# Nanobody designs against an actinomycete acyl carrier protein

Target, acyl carrier protein from Actinomycetes: MIQESDVIKVLEQVLERELPDVDGGTRLLEELSLDSTAVLEVLMAIEESLGVSFDPEDLEPQHLNSVSALTEFVRNQN

Starting nanobody (numbered sequentially, like the target): QVQLVESGGGLVQAEGSLRLSCLVSGDNFNPLAIGWYRQAPGKQREFVARINILGGIKYADSVRGRFTISKDNSKKTLYLQMGSLQPEDTAVYYCRLEGVGSYWGQGTQVTVSS

Predicted starting complex, target first:
């Protein structure tokens, strides 16, 4: 089962830094300052690193609100 | 800084068609999501249609098959083609863009007469 820690490791890879204070409640845009390009890079890295194939029609804005929301979305993809 | 300007609203008879436009000014026109919402008198604002960052499109059940959302990246413009309009579609229609922040346009009135 994909964990929040797995998603955080992908975030660290894309941002090229450690994120020791990030947890499930951390907001992706406001606290990690991700722009649209970085969000797309994170989504692509999740597919590659965690072996998930996203259905584009399933993605909704609230899935990108926090680490927890993104992790839950990732868990629901096949 | 992003600004959204809707246009194309107006008065149309039932079964008619209307095309709404939303011009996005500011930075890169590649948001996390961009779409349309509407608010009828006395009701809460409701989702109509959205295109997300992965290119996925969703419609509210009440408009599926009648409305088509699209965008033209070169013109930084989002469209909503509305067909088979009914009086229940009467509302102020808002463009919304999700990026680093959430932005709304001022809205454009659509009135469908019977």
């Amino acid at each position: 089962m994909i964990q929040e820690s797995d998603v955080i490791k992908v975030l660290e890879q894309v941002l090229e830094r450690e994120l020791p204070d990030v947890d499930g409640g951390t907001r992706l845009l406001e606290e990690l300052s991700l722009d649209s390009t970085a969000v797309l890079e994170v989504l692509m890295a999740i597919e590659e690193s965690l072996g998930v194939s996203f259905d584009p029609e399933d993605l909704e804005p609230q899935h990108l609100n926090s680490v927890s929301a993104l992790t839950e979305f990732v868990r629901n993809q096949n | 800084q992003v600004q959204l300007v809707e246009s194309g609203g107006g008065l149309v008879q039932a079964e008619g068609s209307l095309r709404l436009s939303c011009l996005v000014s500011g930075d890169n026109f590649n948001p996390l999501a961009i779409g349309w919402y509407r608010q009828a008198p006395g009701k809460q604002r409701e989702f109509v249609a959205r295109i997300n960052i992965l290119g996925g499109i969703k419609y509210a059940d009440s408009v599926r098959g009648r409305f088509t959302i699209s965008k033209d990246n070169s013109k930084k413009t989002l469209y909503l083609q509305m067909g088979s309009l009914q009086p229940e579609d009467t509302a102020v229609y808002y463009c919304r863009l999700e990026g680093v922040g959430s932005y709304w346009g001022q809205g454009t009135q659509v009135t469908v007469s019977s």

All structures and binding effects described here were predicted by computation, and none was measured in a laboratory.

## Arg50Gly

Swapping Arg50 in the nanobody's CDR2 for glycine was predicted to be damaging. The arginine had formed a salt bridge with target Glu60 and rested against Pro61. Glycine has no side chain to do either, which probably explains why this design could not be placed reliably. The starting sequence remained the template.

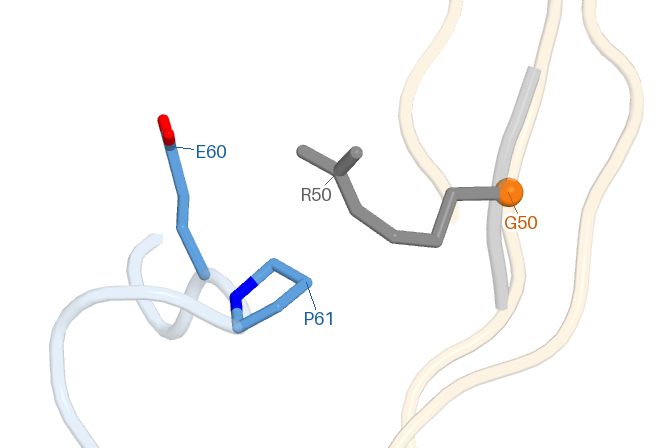
Arg50Gly laid onto the earlier pose near Glu60 and Pro61, with the old side chain gray, the new one orange and target residues blue. Each close-up shows one of several predicted models, with close polar atoms joined by dashes; some don't hold up in repeat predictions, and the text doesn't count them.

## Leu32Tyr

Predicted affinity fell with Leu32Tyr in CDR1. The leucine had made hydrophobic contact with target Leu29 and Leu64, whereas the tyrosine design had no dependable binding mode. A large ring with a polar tip may have fitted poorly against these aliphatic residues.

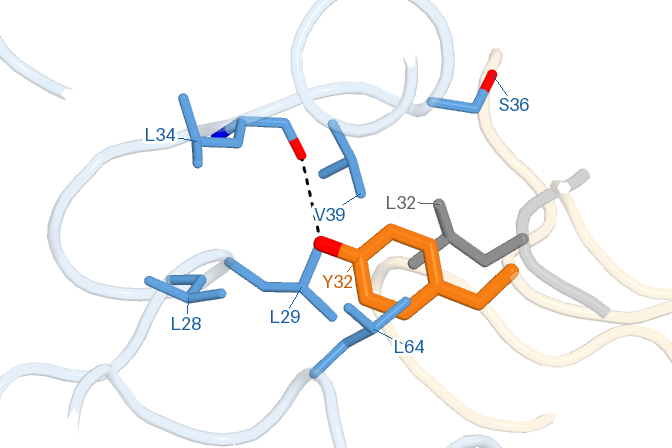
Leu32Tyr, with target residues including Leu29, Val39 and Leu64.

## Val100Tyr

Val100Tyr, in CDR3, was predicted to be tolerated. Valine had only grazed target Leu29, while tyrosine lay against both Leu29 and Glu30. The added contact brought no clear benefit, so the template kept its valine.

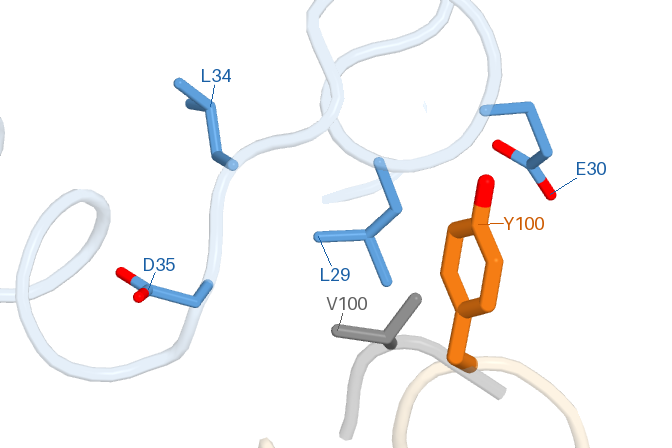
Val100Tyr beside target Leu29, Glu30, Leu34 and Asp35.

## Gly56Trp

The modelled interface deteriorated with Gly56Trp in CDR2. The glycine had brushed target Pro56 and Glu57, and with tryptophan the pose became uncertain. The indole may have lacked room, or the loop may have needed glycine's backbone freedom.

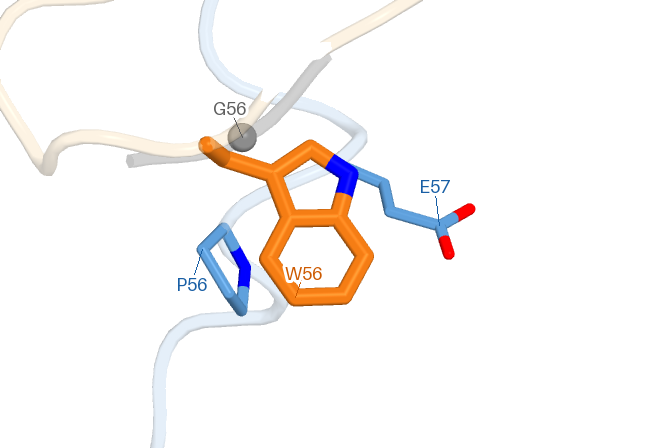
Gly56Trp near target Pro56 and Glu57.

## Asn30Tyr

Asn30Tyr in CDR1 left predicted affinity essentially unchanged. Tyrosine turned a faint contact with target Ser36 into a fuller one, but covering this small polar residue apparently added little. The swap was not kept.

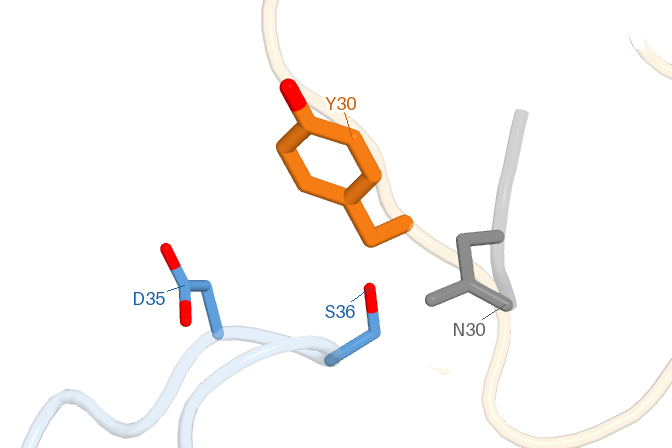
Asn30Tyr near target Asp35 and Ser36, with the old binder laid onto the new pose.

## Leu32Ile

Leu32Ile was predicted to be advantageous, and this design became the template. Isoleucine met the same target residues as leucine, Leu29 and Leu64, so the contacts alone did not explain the gain. Its branch close to the backbone may have given a snugger fit or steadied CDR1 without the bulk of tyrosine.

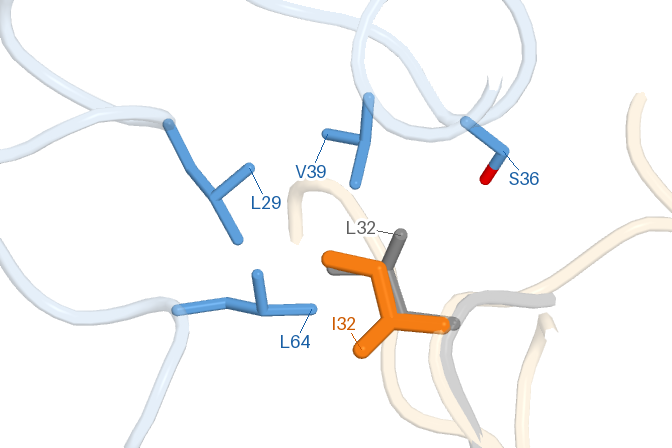
Leu32Ile with target Leu29, Ser36, Val39 and Leu64.

## Ile53Val

The modelled interface held about level with Ile53Val in CDR2. Isoleucine had rested against Ser36, Val39 and Leu40 on a target helix, while the shorter valine retained only Ser36. The extra reach seemed to matter little, though the template kept Ile53.

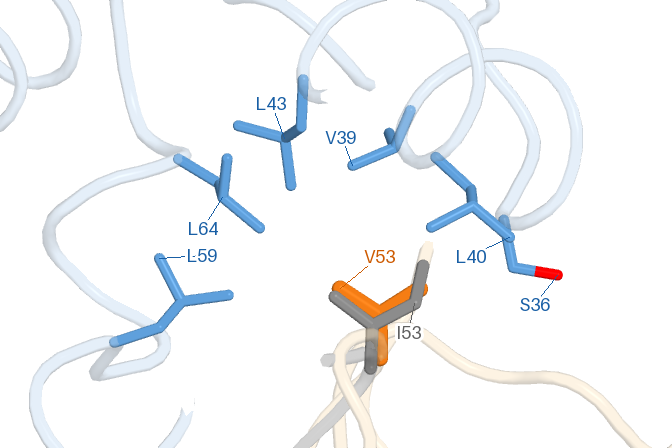
Ile53Val facing target Ser36, Val39, Leu40 and their neighbours.

## Asn30Asp

Predicted affinity rose with Asn30Asp, which joined Ile32 in the template. In the preceding template, Asn30 had hydrogen-bonded to target Ser36 through its own backbone. Aspartate lay against target Asp35 and Ser36 and hydrogen-bonded to both the backbone and side chain of the serine. A carboxylate is a good acceptor, and these bonds probably outweighed the like charge of Asp35.

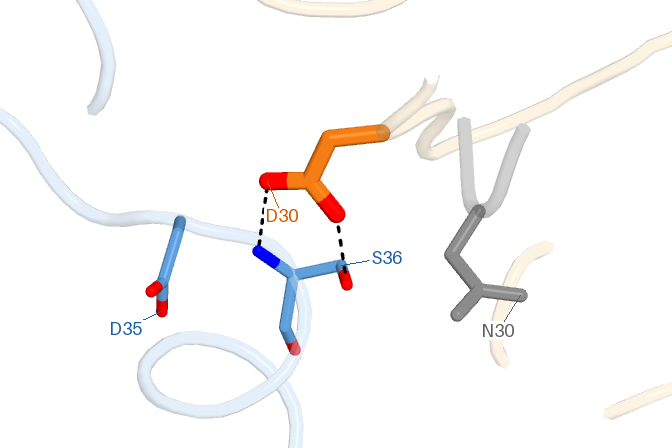
Asn30Asp near target Asp35 and Ser36, with the old binder laid onto the new pose.

## Leu54Ile

Leu54Ile in CDR2 was predicted to be tolerated. Leucine had touched target Leu43, Pro56 and Leu59; isoleucine kept the last two and lost Leu43. Elsewhere, binder Val100 settled against target Leu29. Either aliphatic shape appeared to suit this hydrophobic patch, and Leu54 stayed.

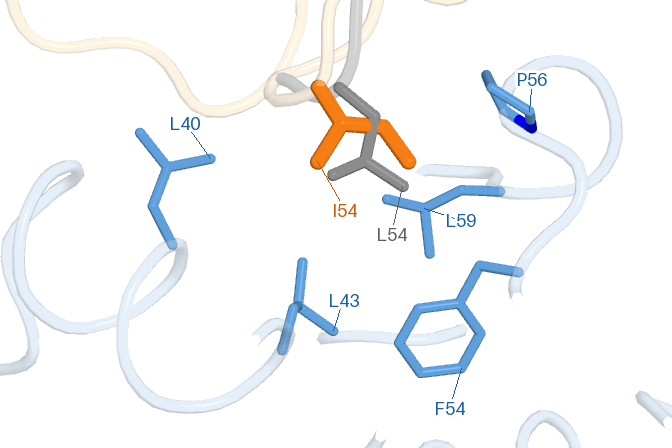
Leu54Ile among target Leu40, Leu43, Phe54, Pro56 and Leu59.

## Arg50Tyr

With Arg50Tyr, the modelled interface deteriorated. Tyrosine hydrogen-bonded to the backbone of target Leu59 and lay against Glu60 and Pro61, but the salt bridge to Glu60 was gone. Binder Glu98 also lost its contact with Pro61. A neutral ring and a hydrogen bond seemed a poor exchange for the charge pair.

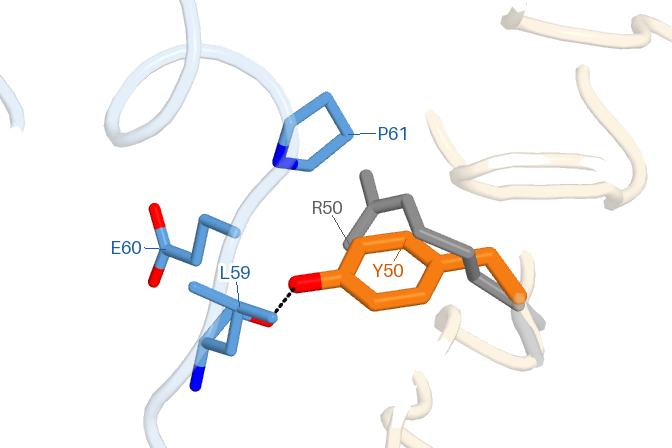
Arg50Tyr beside target Leu59, Glu60 and Pro61.

## Glu98Ile

Glu98Ile in CDR3 was predicted to be severely damaging. Glutamate had leaned on target Pro61, and the isoleucine design found no convincing pose. That contact did not account for so large a loss, since isoleucine can also sit against proline. Glutamate may have helped to hold the nanobody's own loops in shape.

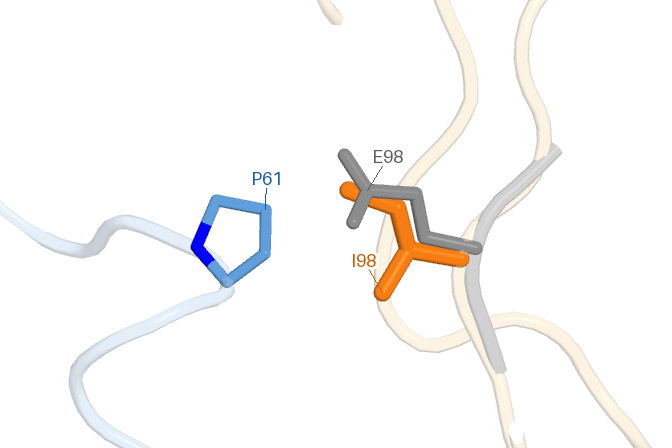
Glu98Ile near target Pro61.

## Ile53Val with Asp30 present

Repeated on the template carrying Asp30, Ile53Val again left predicted affinity about the same. Isoleucine's contacts with target Ser36, Val39 and Leu40 gave way to glancing ones with those residues and with Leu43, Leu59 and Leu64. A looser aliphatic fit appeared sufficient, but offered no gain, and Ile53 was retained.

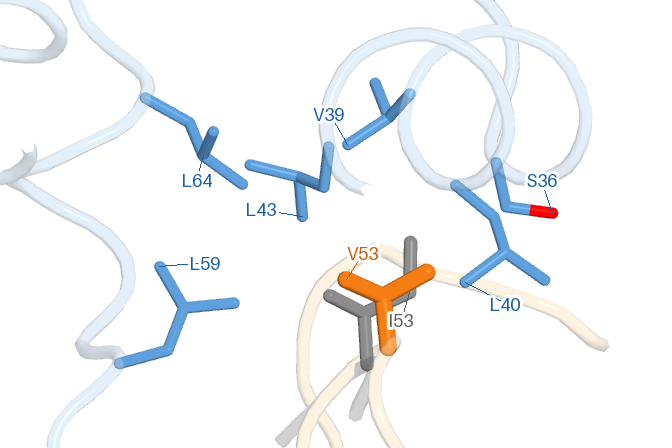
Ile53Val with target Ser36, Val39, Leu40, Leu43, Leu59 and Leu64.

## Arg50Leu

Predicted affinity fell sharply with Arg50Leu. In place of arginine's salt bridge to target Glu60 and contact with Pro61, no trustworthy arrangement emerged. Leucine offers neither a charge nor a hydrogen-bond donor in its side chain, and probably made a poor neighbour for the glutamate.

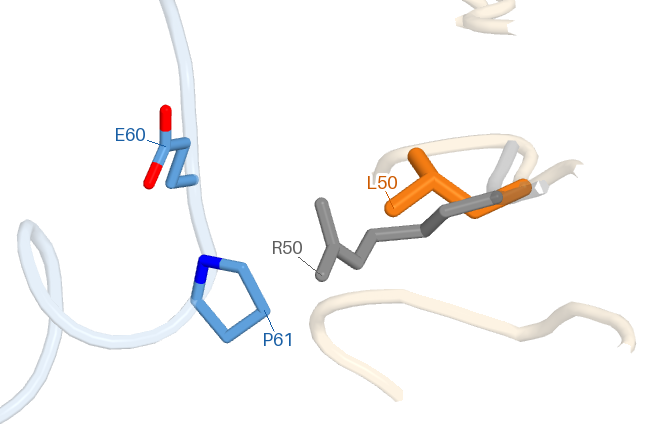
Arg50Leu near target Glu60 and Pro61.

## Ala33Glu

The modelled interface improved greatly with Ala33Glu in CDR1, and the swap entered the template. Alanine had only skimmed target Pro61, whereas glutamate rested against it, despite bringing a like charge near target Glu60. Binder Arg50 left Pro61 and gained hydrogen bonds to the backbone of target Glu57 and Leu59, while keeping its salt bridge. Binder Asn52 stopped packing against Leu59 but still hydrogen-bonded to it.

The glutamate may have helped by covering the proline and steering the arginine toward the target backbone, although these effects were not separated.

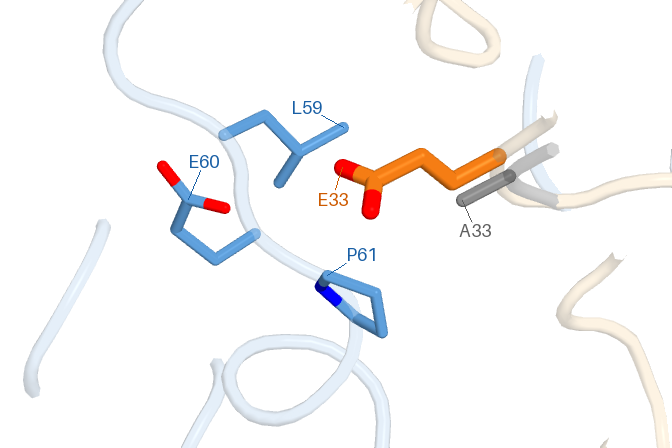
Ala33Glu beside target Leu59, Glu60 and Pro61.

## Arg50Asn

On the template carrying Glu33, Arg50Asn was predicted to be damaging. Asparagine made no lasting contact with the target, giving up the Glu60 salt bridge and the backbone hydrogen bonds to Glu57 and Leu59. Binder Asp30 gained a hydrogen bond from its backbone to target Ser36, and binder Glu33 no longer sat close to Glu60, but these shifts did not compensate. Polarity without arginine's length and charge seemed insufficient.

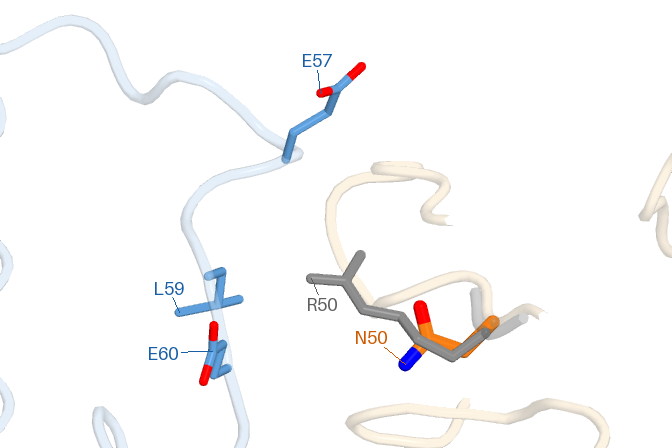
Arg50Asn near target Glu57, Leu59 and Glu60.

## Asn52Phe

Asn52Phe in CDR2 caused a steep fall in predicted affinity. The asparagine had hydrogen-bonded to the backbone of target Pro56 and Leu59, and the phenylalanine design could not be positioned with any certainty. The ring cannot make those bonds and may also have crowded the site. The template was unchanged.

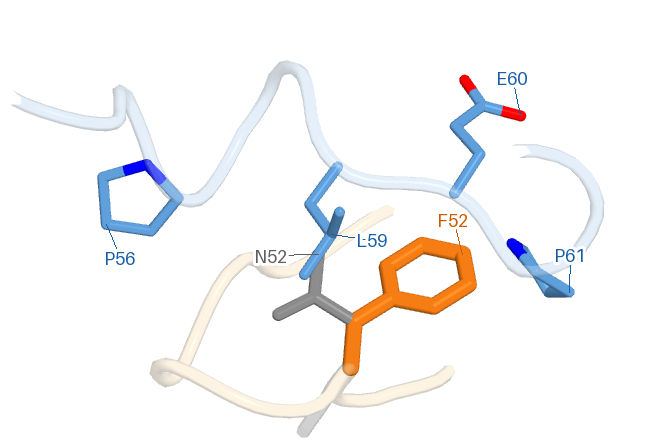
Asn52Phe with target Pro56, Leu59, Glu60 and Pro61.

## The resulting nanobody

The best design carried Asn30Asp, Leu32Ile and Ala33Glu, all in CDR1. Its modelled interface was confidently placed and far better than the starting one, with Ile32 now lying against target Val39, Pro61 and Leu64.

Final sequence: QVQLVESGGGLVQAEGSLRLSCLVSGDNFDPIEIGWYRQAPGKQREFVARINILGGIKYADSVRGRFTISKDNSKKTLYLQMGSLQPEDTAVYYCRLEGVGSYWGQGTQVTVSS

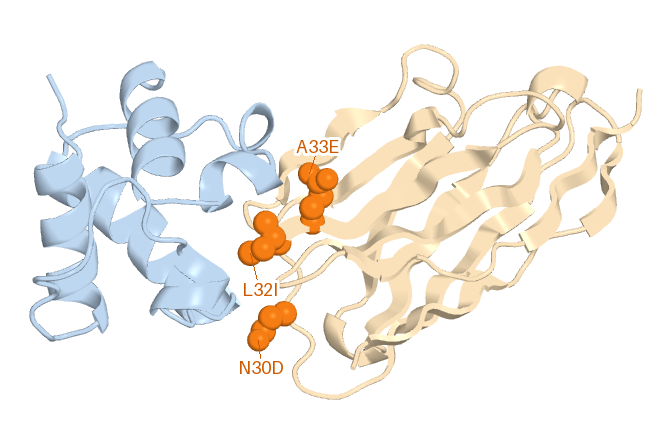
The whole final complex, with the target pale blue, the binder pale orange and the side chains that differ from the start as orange spheres.

## What this target wants from a binder

The predictions favored polar anchors along target Pro56 to Glu60. Binder Arg50 supplied a long, positive side chain that paired with Glu60 and reached the backbone of Glu57 and Leu59; glycine, tyrosine, leucine and asparagine all fared worse. Binder Asn52 provided a compact hydrogen-bonding amide. Binder Lys58 also formed a salt bridge with Glu60, though it was never varied.

Against the target's hydrophobic surface, including Val39, Leu40, Leu43, Leu59 and Leu64, the models favored aliphatic side chains. Isoleucine did best of those tried at binder position 32, while position 53 accepted isoleucine or valine and position 54 leucine or isoleucine.

Acidic residues were favored at specific places despite nearby target acids: binder Asp30 hydrogen-bonding to Ser36, and binder Glu33 against Pro61. Binder Glu98, also against Pro61, was best left in place.

The predictions argued against removing the charge at binder position 50, putting isoleucine at 98, or placing large aromatic rings at 32, 52 or 56. Tyrosine at 30 or 100 added contact without a clear predicted gain.